The starting design was a 77-residue helical minibinder, modelled against an OmpH family outer membrane protein from Enterobacterales.

Target sequence: MKKLFFQIIISIFLLTSKNIFAEKIAIVNINEIFKSMPDREIIVKQLEDEFQSRATELENLERDLRIHIKKLHRDGSSMKKFERKNLESELIAKRNQFTEKANKFEEDTKRRQTEERDKILHRIQETIKSIANKEGYDILIDANAIAYAKNNLDITNYIQKKIK

Starting design: SPLSALAIFVDLLLEAVMRSLNGDDDDDDDVIALILKLLANDDKSSKLFRYFIRKAIGGDFIDDDDDEEDAIELLLR

The binder lay along the target's helices. Its first helix set L14, V17 and L21 against a nonpolar stretch including the target's I69, L72 and L91, and its second helix met the target's K70 and H73. Its third helix placed F49, I53 and I57 among the target's L47, F51, L58, F98 and F105, and the following loop reached the target's Q113. All structures and outcomes here were predicted by a model, and none was tested experimentally.

## Variant 1: M18->I

M18->I was predicted to be tolerated. In the binder's first helix, isoleucine lay against the target's E88 and I92 just as methionine had, suggesting that either nonpolar shape could cover this spot. The starting sequence remained the working design.

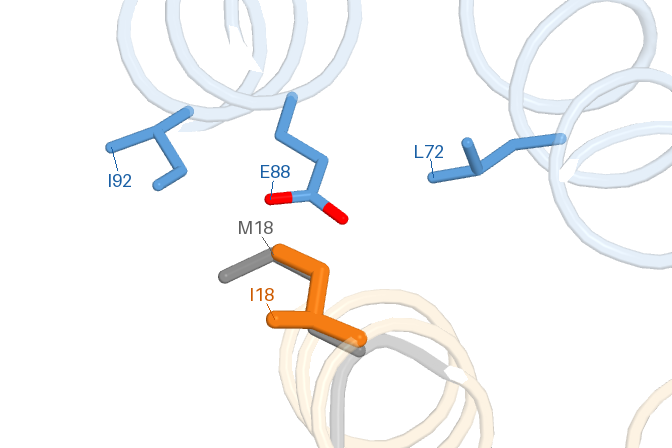
M18->I near the target's L72, E88 and I92, with the old side chain gray, the new one orange and target residues blue. Dashes in these pictures mark polar contacts in a single prediction; the text counts only contacts that most of the models share.

## Variant 2: N22->S + R54->P

N22->S + R54->P was predicted to destabilize the complex. The shorter serine lost asparagine's hydrogen bond to the target's R84, and proline removed a third-helix salt bridge to the target's E48. Proline also lacks the backbone NH that a helix normally uses, so it may have strained the fold. Either swap could have been responsible, and both were dropped.

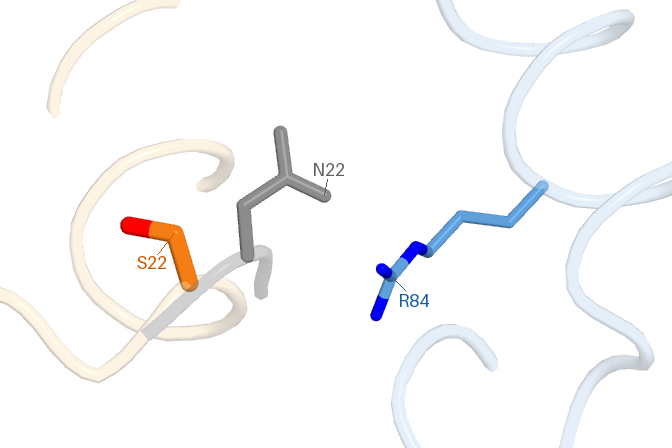
N22->S beside the target's R84.

## Variant 3: G58->A

G58->A was predicted to be advantageous. In the loop after the binder's third helix, glycine had only grazed the target's Q113, whereas alanine's methyl group rested on the target's V44. The backbones of the binder's G59 and D60 also gained hydrogen bonds to Q113. Alanine allows fewer backbone conformations than glycine, so it plausibly steadied the loop while covering a nonpolar patch. This became the working design.

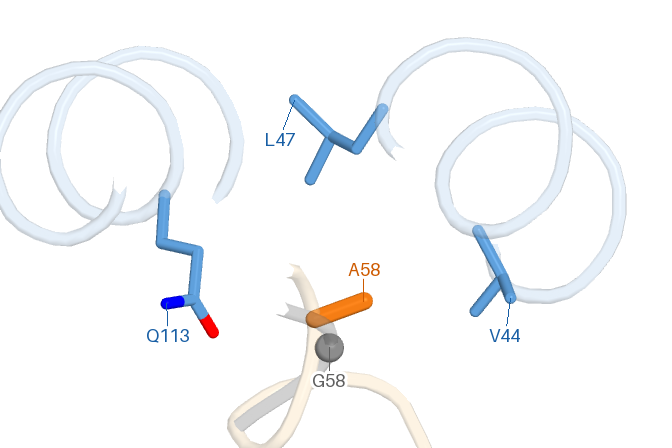
G58->A among the target's V44, L47 and Q113.

## Variant 4: L6->P + D60->Q

With L6->P + D60->Q, the design was more likely to bind, by the model. Proline, near the start of the first helix, kept leucine's contact with the target's F98 but gave up those with F105 and E106. In the loop, glutamine still held the target's Q113 but lost aspartate's salt bridge to R117.

These losses do not explain the gain. Proline often suits a helix's first turn and may have stiffened it, but neither swap was tried alone. Both joined G58->A in the working design.

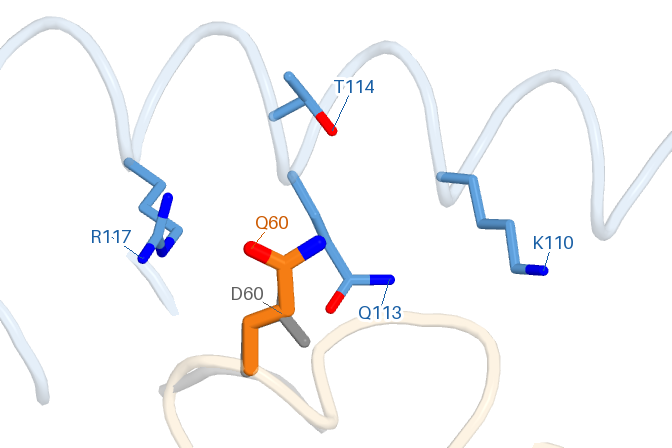
D60->Q near the target's K110, Q113, T114 and R117.

## Variant 5: I62->L

I62->L was predicted to be harmless. Isoleucine in this binder loop now only brushed the target's R40 and V44, and leucine settled more firmly on V44. The closer nonpolar contact brought no clear benefit, and the swap was not kept.

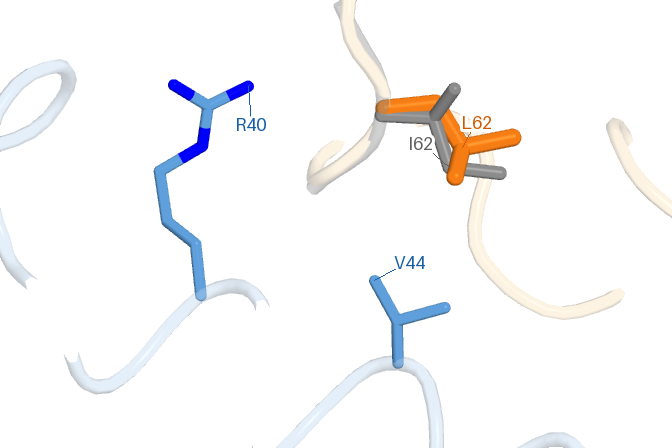
I62->L beside the target's R40 and V44.

## Variant 6: M18->I

Tried on the updated working design, M18->I left binding about as likely as before, by the model. Methionine had leaned on the target's E88, while isoleucine leaned on I92. Trading one neighbor for another apparently mattered little, and methionine stayed.

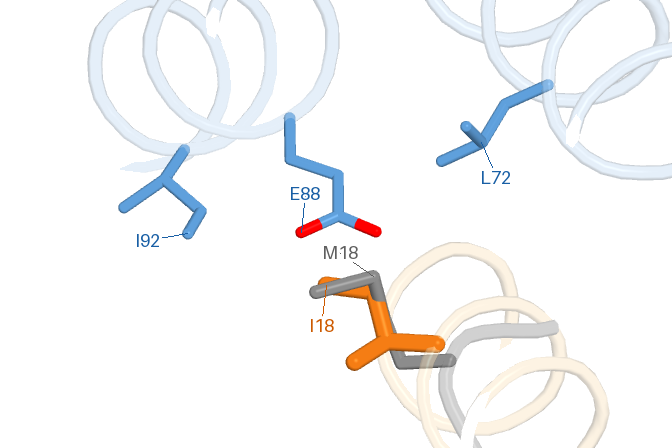
M18->I with the target's L72, E88 and I92.

## Variant 7: M18->R + Q60->E

The pair M18->R + Q60->E was predicted to be tolerated. Arginine lost methionine's contact with the target's E88 and formed no lasting salt bridge, despite their opposite charges. Glutamate kept the loop's hold on the target's Q113 and restored the salt bridge to R117. The effects may have cancelled, or both may have been small. Neither swap was kept.

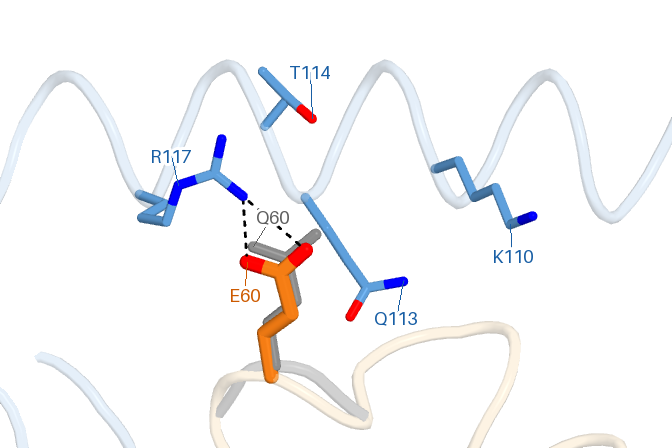
Q60->E near the target's K110, Q113, T114 and R117.

## Variant 8: M18->I + N22->D

M18->I + N22->D was predicted to have a neutral effect. Isoleucine touched the target's E88 and I92. Aspartate replaced asparagine's hydrogen bond to the target's R84 with salt bridges to R84 and K85, but also came close to the negative E88. That repulsion may have offset the attraction. The working design was unchanged.

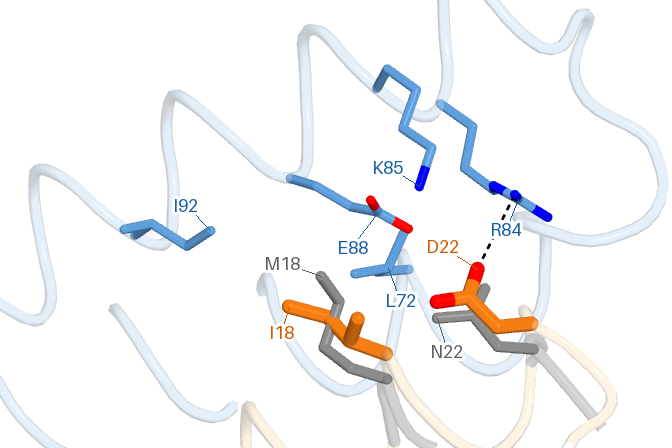
M18->I and N22->D among the target's L72, R84, K85, E88 and I92.

## Variant 9: N22->D + A40->E

By the model, N22->D + A40->E made the design neither more nor less likely to bind. Aspartate again paired with the target's R84. In the second helix, alanine had hardly reached the target's K70, while the longer glutamate lay against H73 and hydrogen-bonded to it. Polar groups pay for shedding water, which may be why these contacts added so little. Both swaps were set aside.

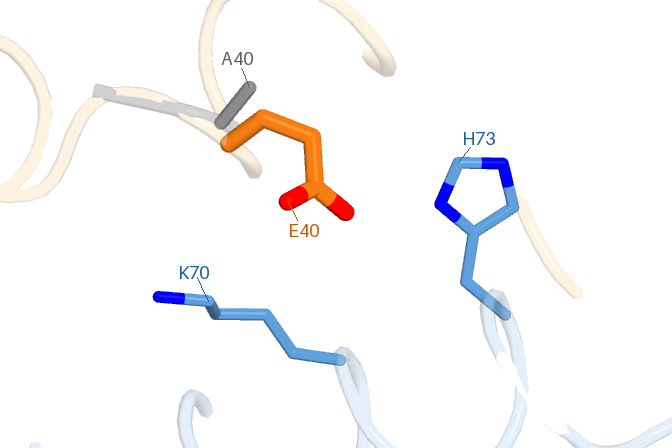
A40->E beside the target's K70 and H73.

## Variant 10: A40->E + L74->I

A40->E + L74->I was predicted to be harmless. Glutamate again exchanged alanine's faint contact with the target's K70 for a hydrogen bond to H73. Position 74, in the binder's fourth helix, stayed clear of the target with either side chain. The pair was not carried forward.

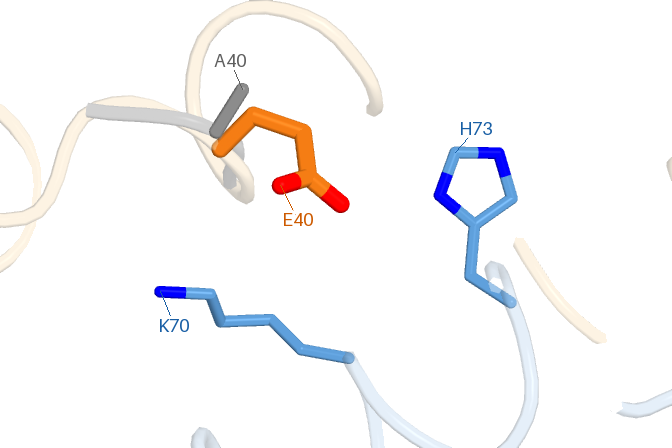
A40->E with the target's K70 and H73.

## Variant 11: V17->A + I62->L

The model predicted V17->A + I62->L to be tolerated. Valine in the first helix had nestled against the target's I69, L72 and H73, but alanine only skimmed I69 and H73. Leucine again rested on the target's V44. Since I62->L alone had been neutral, the lost valine contacts seemed to cost little, perhaps because alanine favors a helix. Neither swap was adopted.

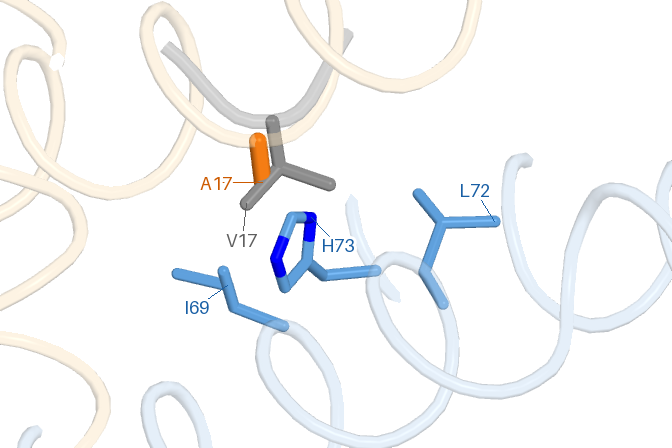
V17->A facing the target's I69, L72 and H73.

## Variant 12: A40->E

On its own, A40->E was predicted to be neutral. Where alanine had made little contact, glutamate hydrogen-bonded to the target's H73 and formed a salt bridge with its R74. Even a well-matched charge gave no clear advantage here, so alanine remained.

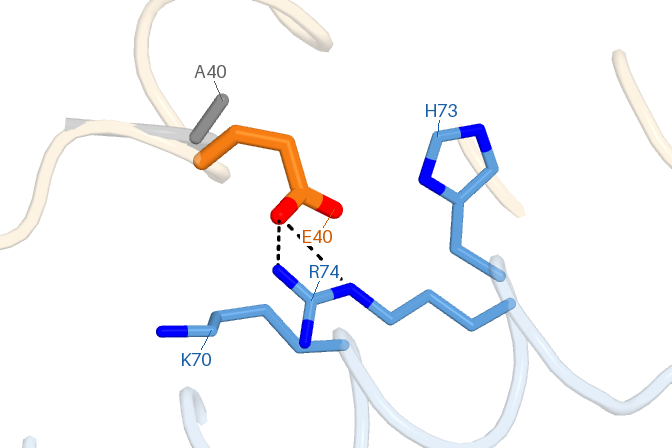
A40->E near the target's K70, H73 and R74.

## Variant 13: I53->W + F61->R

I53->W + F61->R was predicted to be severely damaging. In the third helix, tryptophan kept isoleucine's contacts with the target's L58 and F105 and spread onto E59, F98 and A102. In the loop, phenylalanine had sat among the target's F34, I43, L47, Q113, E116 and R117, with a backbone hydrogen bond to R40. Arginine lost these contacts and only grazed the target's E41.

The bulky tryptophan may have crowded the interface, and the vacated phenylalanine site may have added to the cost, but this variant could not separate them. Both swaps were discarded.

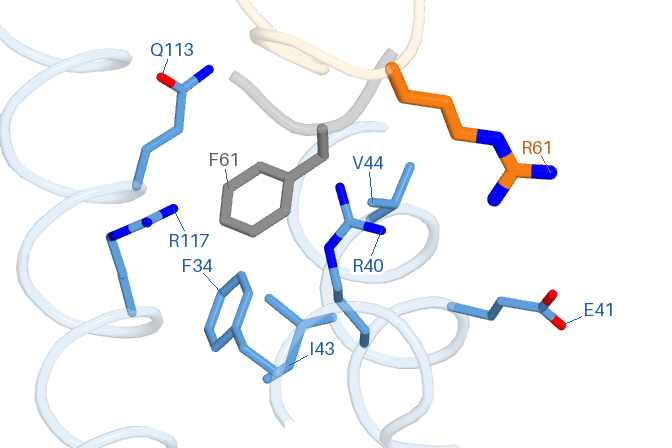
F61->R with the target's F34, R40, E41, I43, V44, Q113 and R117.

## Variant 14: D42->P

D42->P was predicted to be harmful. At the start of the third helix, aspartate had formed salt bridges with the target's R66 and K70, and proline made no lasting contact. Losing that charge pairing was a likely cause, though proline may also have altered the backbone. Farther away, the binder's S4 lost its hydrogen bonds to the target's N103. Aspartate was retained.

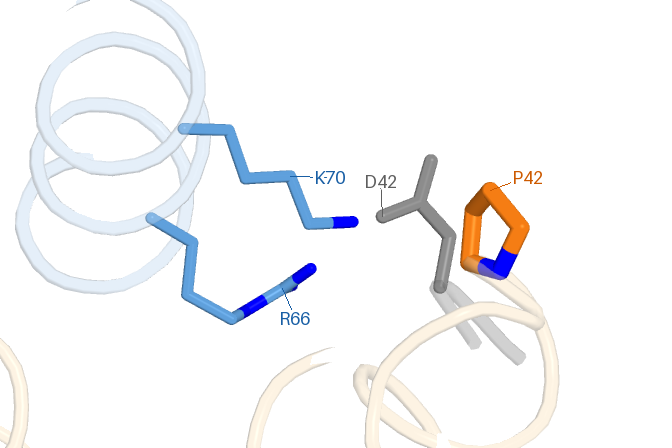
D42->P beside the target's R66 and K70.

## Variant 15: P6->I + L14->I

P6->I + L14->I left the design less likely to bind, by the model. Both first-helix positions kept their target partners: F98 for position 6, and I69, L91 and R95 for position 14. However, the binder's S4 and A5 lost backbone hydrogen bonds to the target's N103 and E106, while its L3 gained contacts nearby. Removing proline may have rearranged the helix start, or isoleucine's branching may have fitted position 14 less well. Neither swap was kept.

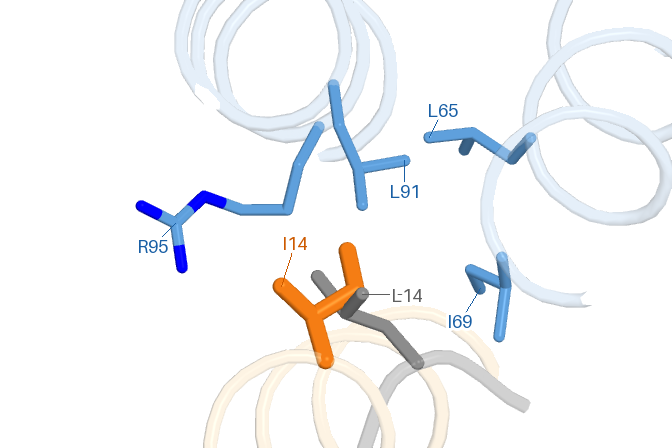
L14->I among the target's L65, I69, L91 and R95.

## Variant 16: D29->P

The prediction for D29->P was that it would be tolerated. Neither aspartate nor proline at this second-helix position engaged the target, so there was no interface contact to lose. The working design stayed as it was.

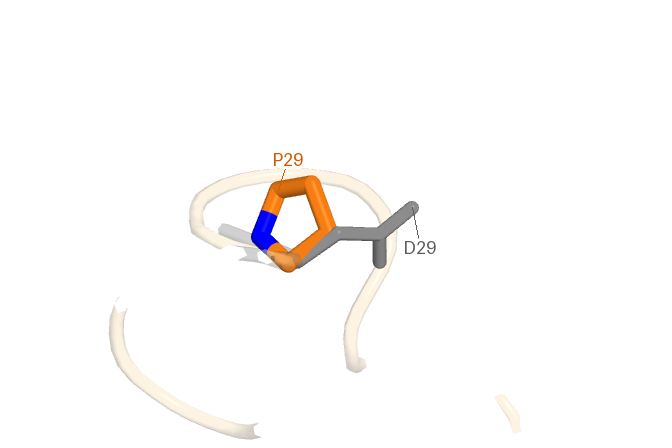
D29->P, with no target residue close enough to be drawn.

## Variant 17: L3->Q

L3->Q was predicted to be harmless. In the binder's N-terminal tail, leucine had lightly touched the target's T99 and N103, and glutamine was just as loosely placed near N103 and E106. So little burial probably made polarity unimportant. The swap was not adopted.

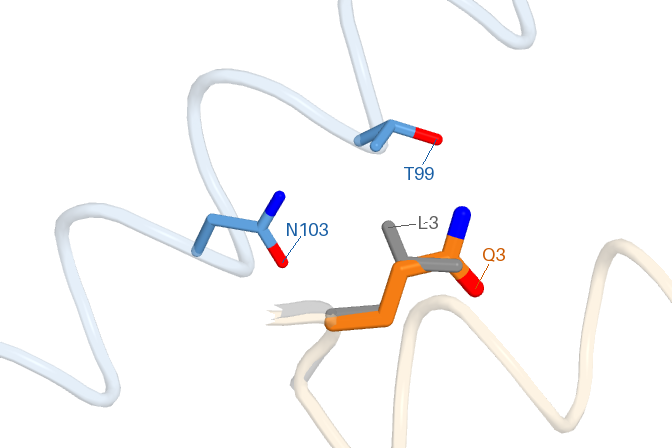
L3->Q near the target's T99 and N103.

## Variant 18: K55->T + F61->R

K55->T + F61->R was predicted to be tolerated. Threonine, like lysine, only brushed the target's Q113 from the third helix. Arginine again gave up phenylalanine's extensive contacts, but this time formed a salt bridge with the target's E41. The binder's G59 and Q60 also let go of Q113.

The new salt bridge may have compensated, though the contacts do not fully explain the result. It cast suspicion on I53->W in variant 13, alone or in combination with F61->R. Neither swap was kept.

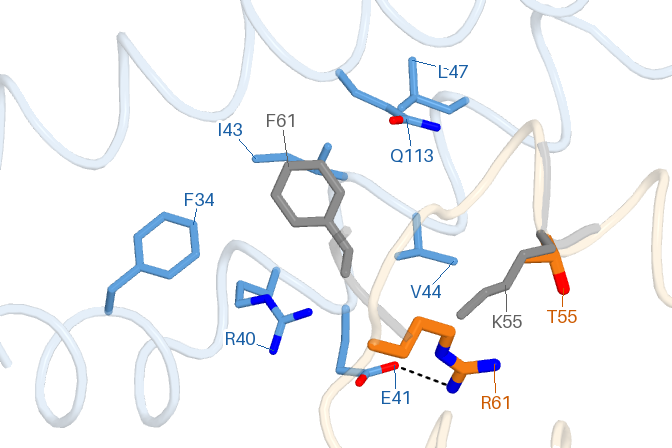
F61->R and K55->T with the target's F34, R40, E41, I43, V44, L47 and Q113.

## What the target wants from a binder

The best design was variant 4, carrying L6->P + G58->A + D60->Q. By the model it was far more likely to bind than the start, and its interface was predicted with confidence.

Final design: SPLSAPAIFVDLLLEAVMRSLNGDDDDDDDVIALILKLLANDDKSSKLFRYFIRKAIAGQFIDDDDDEEDAIELLLR

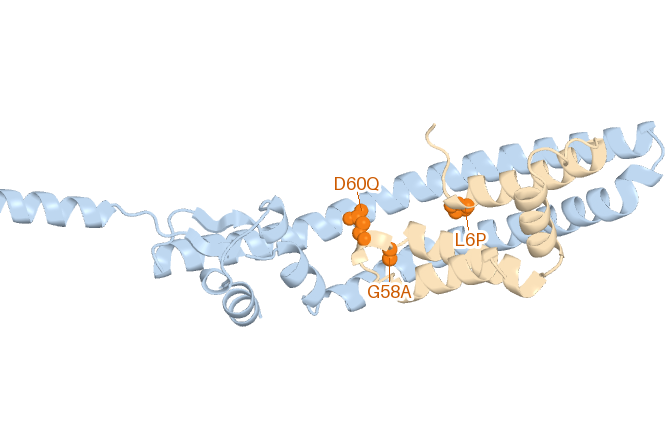
The whole final complex, with the target pale blue, the binder pale orange and the side chains that differ from the start as orange spheres.

The predictions favored a long nonpolar interface. The binder's L14, V17 and L21 covered the target's I69, L72 and L91, while its F49, I53 and I57 covered the target's L47, F51, L58, F98 and F105. Several of these were never varied, so their importance was inferred from contacts. The binder's F61 also made broad contact, yet could be replaced in one pairing.

The clearest preferences were for alanine over glycine at binder position 58, against the target's V44 with the neighboring backbone bonded to Q113, and for aspartate over proline at position 42, facing the target's R66 and K70. Proline at 6 and glutamine at 60 were favored as a pair. Binder positions 3, 18, 40 and 62 accepted alternatives, and added salt bridges from 22, 40 or 60 gave no clear gain in the variants tried.

The predictions argued against proline at 42, against N22->S + R54->P and P6->I + L14->I as pairs, and most strongly against I53->W + F61->R. Overall, they favored moderately sized nonpolar side chains on the helical faces, an acid facing the target's R66 and K70, and a loop held close to its V44 and Q113.